A minibinder for a Bacillaceae anti-sigma factor antagonist

A phenylalanine on one of the helices of this Bacillaceae anti-sigma factor antagonist offered a binder a broad, nonpolar ring to rest against. Around it lay leucines, an isoleucine and a scattering of polar and charged side chains. The binder was a 77-residue helical miniprotein. All structures and binding effects here were computed, and none was tested in the laboratory.

Target sequence: MIKTIQEQDGWVKVQLEGDIYFEEASIIREQLIKYAESGCVYFDFDFSNVTSLDSSGLGVLTAIYKRAAEHNGQVKISNPQGPVKEIFEFTKLDGLFRVEEN

Starting binder: NKSTSSEISKVLLKIFKEIIEGRGEKRRKRAEKELKKAKKRLSSKKPNKAAEKELKREQRYLKIAEDALKILEKDNQ

That phenylalanine was the target's F90. The binder approached it with I8, S9 and L12 from its first helix and E58, Y61 and L62 from its third. Further along, those helices covered the target's L93, L96, L58 and T62. Each trial made several replacements in the parent, the best binder up to that point.

The first trial combined S9->Q, I19->W, A68->N and L72->Q, and predicted affinity fell sharply. No reliable pose emerged. In the parent, A68 had rested on target L58, and L72 on target T62 and A63. Polar amides may have suited those sheltered spots poorly, though the other replacements could also have contributed.

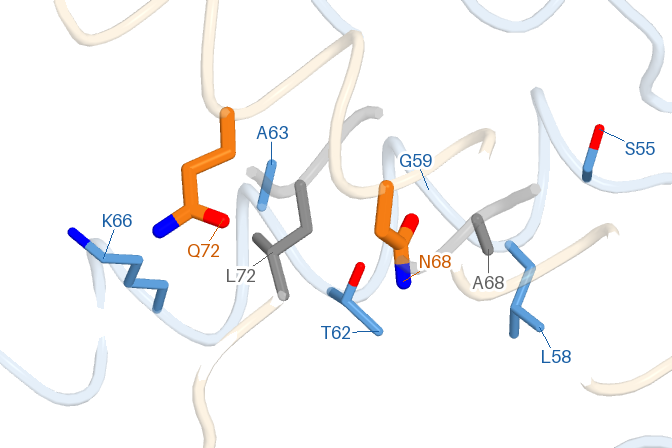
A68->N and L72->Q overlaid on the parent's pose near target L58, T62 and A63, with old side chains gray, new ones orange and target residues blue. Only one of the repeated predictions is pictured each time, with dashes for its possible hydrogen bonds; only those that persist from model to model count as bonds in the text.

With L13->A and F16->L, the modelled interface deteriorated badly, and the binder could not be placed with confidence. L13 had lain against target K92, L93 and L96, and F16 against target T62 and L93. Shrinking both probably left too little nonpolar surface to cover this patch.

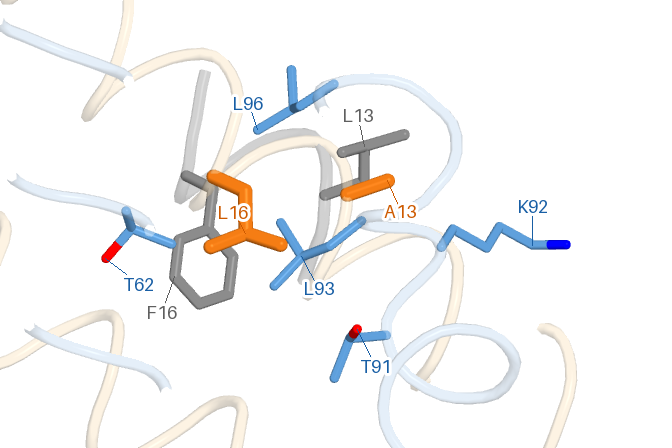
L13->A and F16->L overlaid on the parent's pose near target T62, L93 and L96.

Next came L13->F and E58->N. Predicted affinity rose, and this became the parent. F13 kept the contacts with target K92 and L96 but not L93, while N58 still touched target F90. Binder K17 lost target L96, and binder R57 lost its salt bridge to target E86. A broader ring at 13, or a neutral neighbor for F90, might have helped, but the contacts alone did not explain the gain.

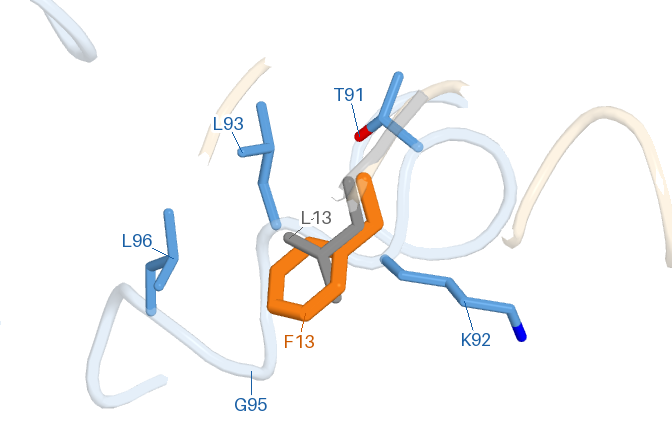
L13->F near target K92, L93 and L96.

F13->W, L62->H, A68->N and I71->E brought a steep fall in predicted affinity, with no dependable pose. F13 had met target K92 and L96, L62 had met target F90, and A68 and I71 had both touched target S55. The set enlarged one ring and made the other positions polar, so crowding and lost hydrophobic contact were both plausible.

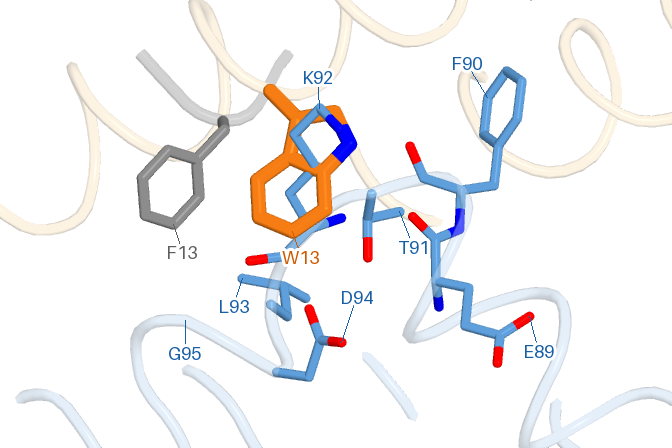
F13->W overlaid on the parent's pose near target T91, K92 and L93.

After F13->Y, Y61->W, D67->Y and A68->H, the modelled interface deteriorated severely and the pose became uncertain. Y61 had hydrogen-bonded to target E86 while lying against target I87 and F90. Tryptophan lacks that hydroxyl, and histidine needs far more room than alanine had occupied beside target S55 and L58.

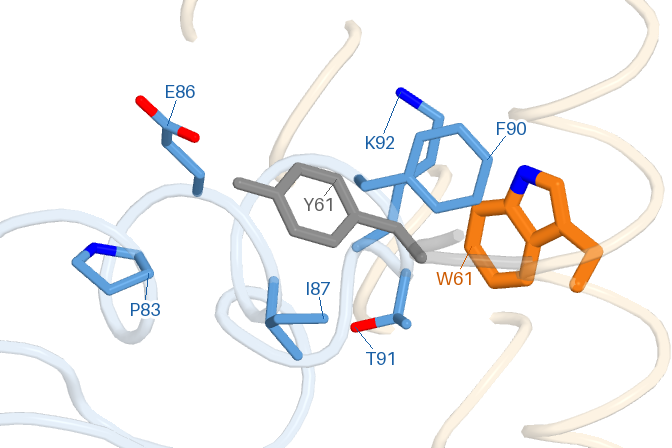
Y61->W overlaid on the parent's pose near target E86, I87 and F90.

The pair S9->Q and Y61->N lowered predicted affinity greatly. Q9 preserved the hydrogen bond to the backbone of target F90 and the contact with target K92. N61 still touched target I87 and F90, but lost both packing and hydrogen bonding with target E86. That made the shorter side chain at 61 the likelier cause, although neither replacement was tried alone.

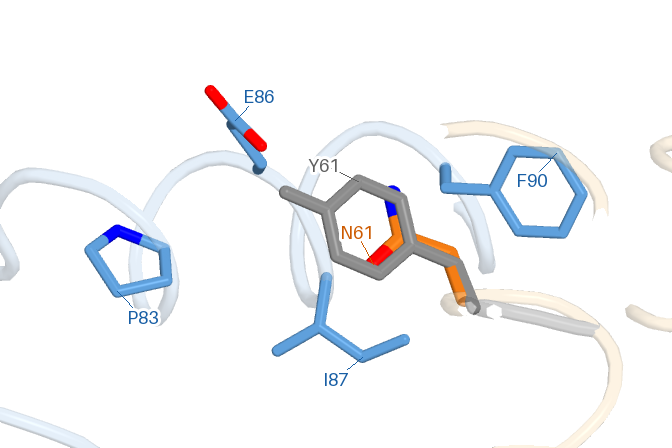
Y61->N near target E86, I87 and F90.

When F13->G was paired with F16->M, predicted affinity fell. Glycine, with no side chain, only grazed target T91 and K92 and gave up L96. M16 retained target L93 but lost the contacts F16 had made with target T62 and T91. Binder L12 picked up T91, apparently too little to make up for the missing rings.

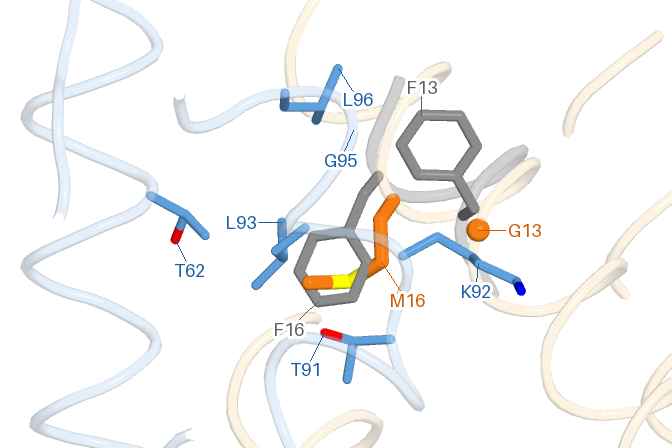
F13->G and F16->M near target T62, T91, L93 and L96.

K10->E and L69->I improved the modelled interface, and both were carried forward. K10 had scarcely reached target K92, a like charge, whereas E10 lay against it and formed a salt bridge. Position 69 had no lasting target contact with either side chain. Meanwhile, target T62 traded binder F16 for I20. The charge reversal was the more obvious explanation, though an indirect effect of I69 remained possible.

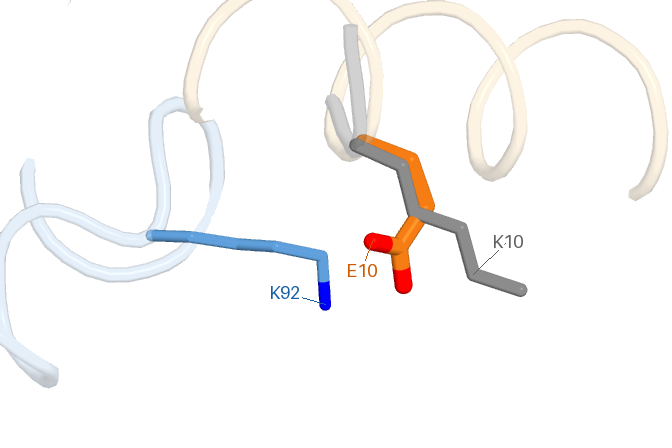
K10->E beside target K92.

The next trial made E10->D, F16->W, N58->W and A68->T, and predicted affinity dropped a long way. D10 kept the salt bridge to target K92 but no longer packed against it. W16 added target L96 and a hydrogen bond to the backbone of target T91, while W58 and T68 kept their predecessors' partners. Binder L72 lost target A63. The extra bulk may have strained the fit, but the contacts gave little warning of so large a fall.

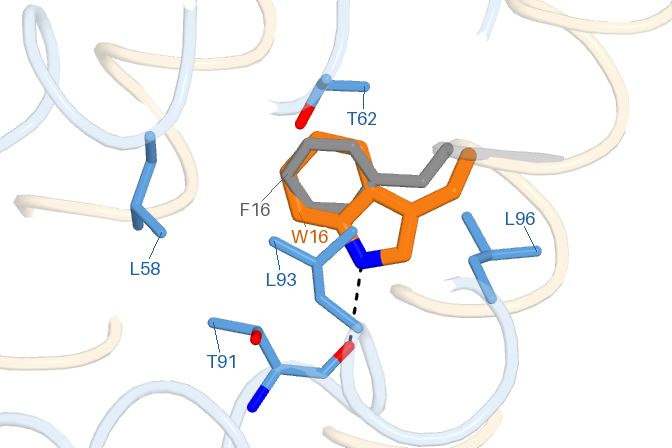
F16->W near target T91, L93 and L96.

With N1->S, S5->A, I19->L and E21->D, predicted affinity rose, giving a new parent. Positions 1 and 21 made no steady contact with the target, while 5 and 19 only brushed target F90 and K66, before and after. E10 even lost its packing and salt bridge with target K92. The contacts did not account for the gain, though alanine and leucine both favor helices more than the residues they replaced.

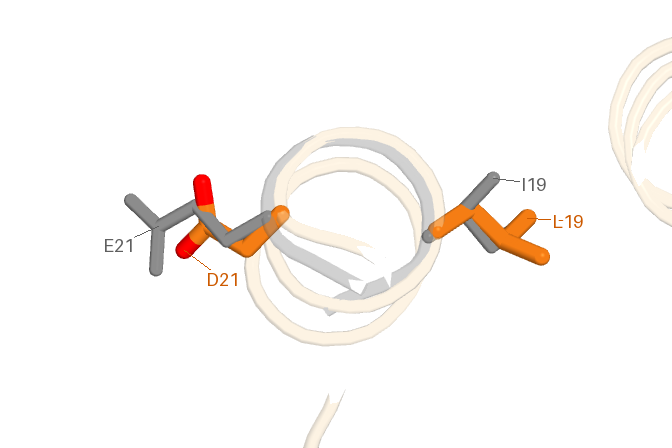
I19->L and E21->D, with no target residue close enough to be drawn.

S9->H and R57->H made the modelled interface deteriorate markedly. H9 kept the hydrogen bond to the backbone of target F90, but leaned on that residue instead of target K92. Binder I8 lost F90 as binder L62 gained it. Position 57 remained at the fringe of target E86. A ring at 9 may have disturbed the close fit around F90.

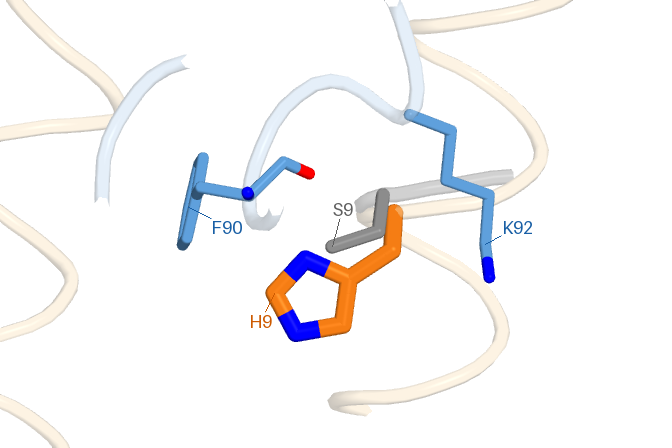
S9->H near target F90 and K92.

Predicted affinity after L12->I and K45->V was far lower. L12 had rested on target F90, whereas I12 met target T91. Binder S9, F13 and F16 lost target K92, L96 and T91 respectively, while other contacts formed. Position 45 sat in a loop without steady target contact, so isoleucine's branching near the backbone may have shifted the first helix.

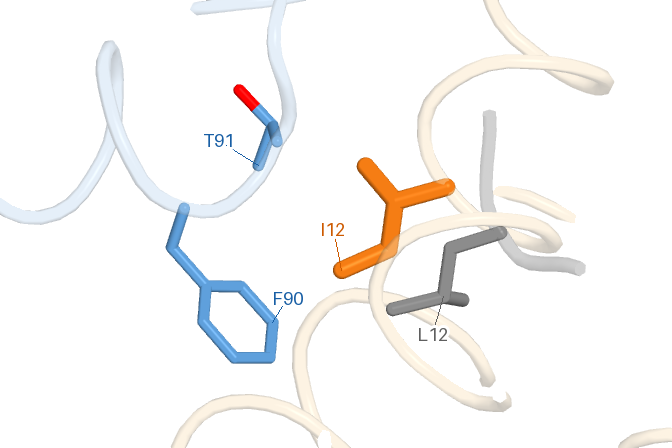
L12->I near target F90 and T91, with the old binder overlaid on the new pose.

L19->I together with L62->Y also sent predicted affinity sharply down. Position 19 still only skimmed target K66. Y62 pressed on target F90, which L62 had hardly touched in this parent, but binder I8 and L12 both lost F90, and F16 lost target T91. The tyrosine may have gained its contact by displacing the first helix.

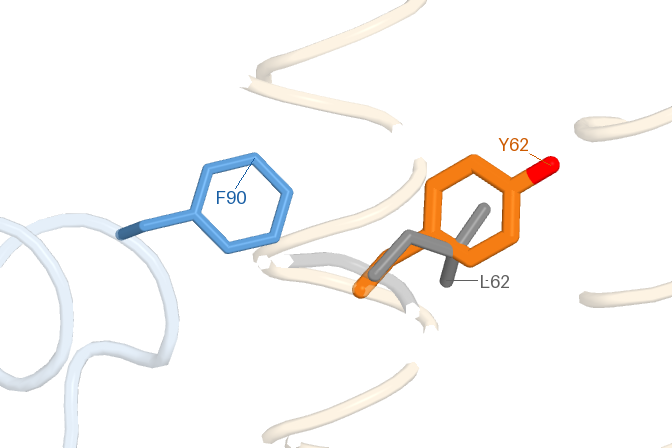
L62->Y beside target F90.

For A5->G, L19->V, R57->E and I64->Y, the modelled interface deteriorated greatly, leaving no trustworthy pose. I64 had fitted among target D54, S55 and I87, where tyrosine may have been too large. The other positions had been peripheral, but glycine and valine can weaken a helix, and E57 put a negative charge near target E86.

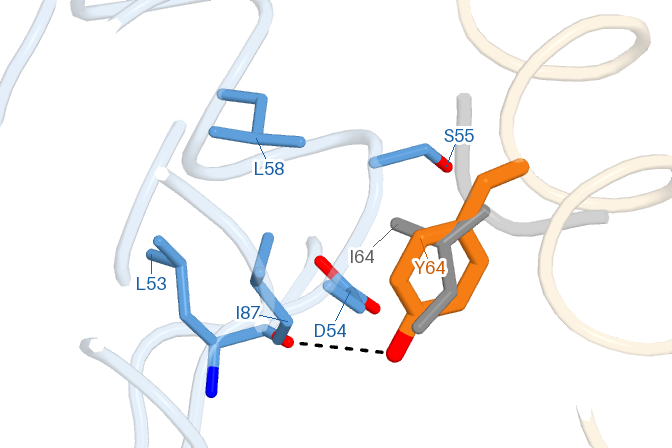
I64->Y near target D54, S55 and I87.

K17->P and Y61->L produced a large fall in predicted affinity, and the binder's position was unresolved. K17 had regained its contact with target L96 in the parent, and proline there would be expected to disrupt the first helix. Leucine at 61 could not supply tyrosine's hydrogen bond to target E86. Either might have been enough.

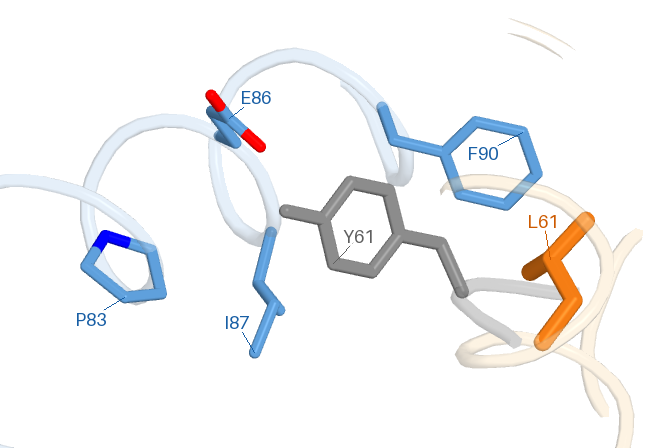
Y61->L near target E86, I87 and F90.

I64->D and I71->H left the modelled interface much worse, without a convincing pose. Both isoleucines had lain against target S55, and I64 also against target D54 and I87. Aspartate would have removed that nonpolar packing and brought a like charge close to D54.

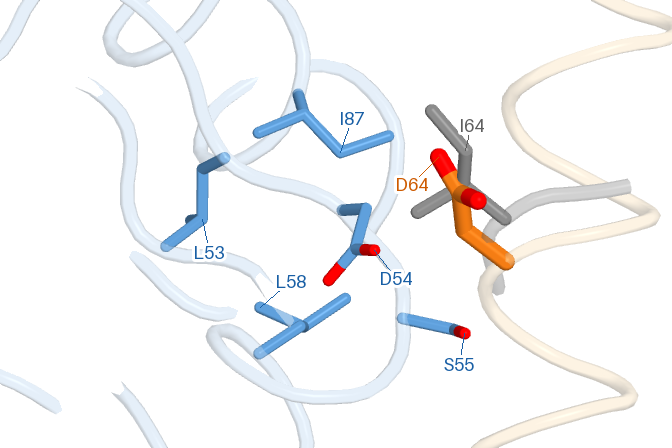
I64->D overlaid on the parent's pose near target D54, S55 and I87.

With A5->R, E10->R, R57->W and A68->P, predicted affinity plunged and no pose could be trusted. Positions 5, 10 and 57 had only grazed target F90, K92 and E86. R10 restored a positive charge near K92, and P68 probably distorted the third helix where alanine had met target S55 and L58.

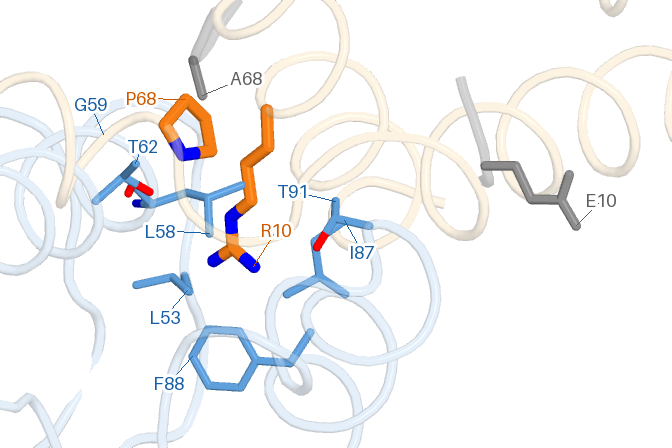
A68->P and E10->R overlaid on the parent's pose, with target L58, G59 and T62 drawn.

F13->Q, F16->Y, L19->R and L62->Y caused a severe deterioration of the modelled interface, again with no settled pose. The phenylalanines had covered target T91, K92, L93 and L96, and both replacements brought polar groups to that patch. R19 also put a positive charge near target K66, and Y62 may have crowded target F90.

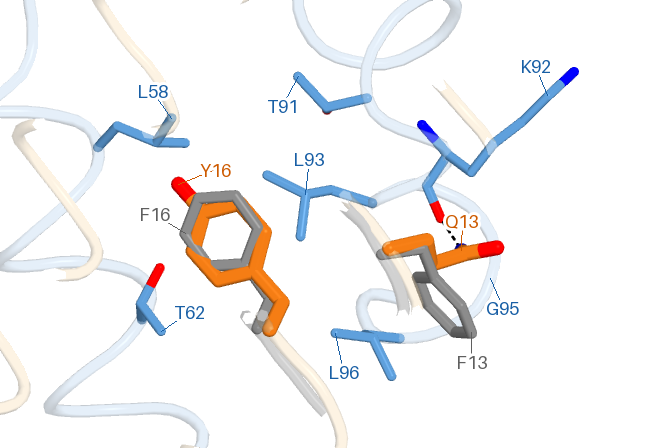
F13->Q and F16->Y overlaid on the parent's pose near target T91, L93 and L96.

The best design overall carried L13->F and E58->N, then K10->E and L69->I, then N1->S, S5->A, I19->L and E21->D. Its predicted affinity was far above that of the starting binder, and its interface was modelled with confidence.

Final binder: SKSTASEISEVLFKIFKELIDGRGEKRRKRAEKELKKAKKRLSSKKPNKAAEKELKRNQRYLKIAEDAIKILEKDNQ

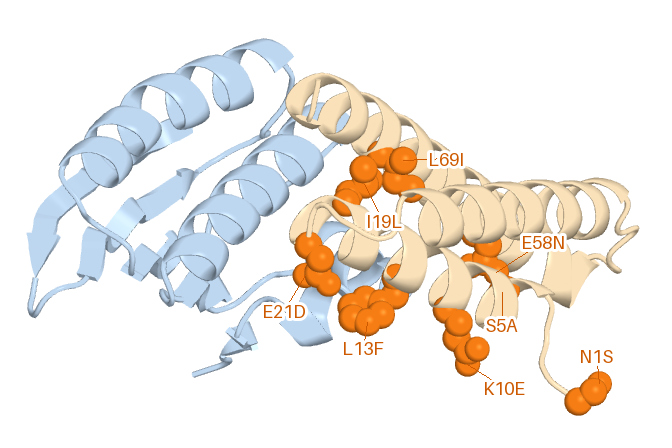
The final complex, with the target pale blue, the binder pale orange and side chains that differ from the start shown as orange spheres.

Because replacements always came in groups, the preferences at single positions remained inferences. Around target F90, the predictions favored binder I8, L12 and N58, with a small serine at 9 bonding to the target's backbone. They favored tyrosine at 61, its ring against target I87 and F90 and its hydroxyl available to target E86. Phenylalanines at 13 and 16 covered the target's patch from T91 to L96, and glutamate was preferred at 10, although its salt bridge to target K92 did not persist.

Elsewhere the predictions favored compact nonpolar side chains: binder I64, A68 and I71 along the target's D54 to L58 stretch, and I20 and L72 around target T62. At the edge, binder D75 paired with target R29, and N76 with target K66. They argued against shrinking 13 and 16 together, replacing Y61, adding rings at 9 or 62, putting bulky or polar groups at 64 and 68, and placing proline in either contact helix.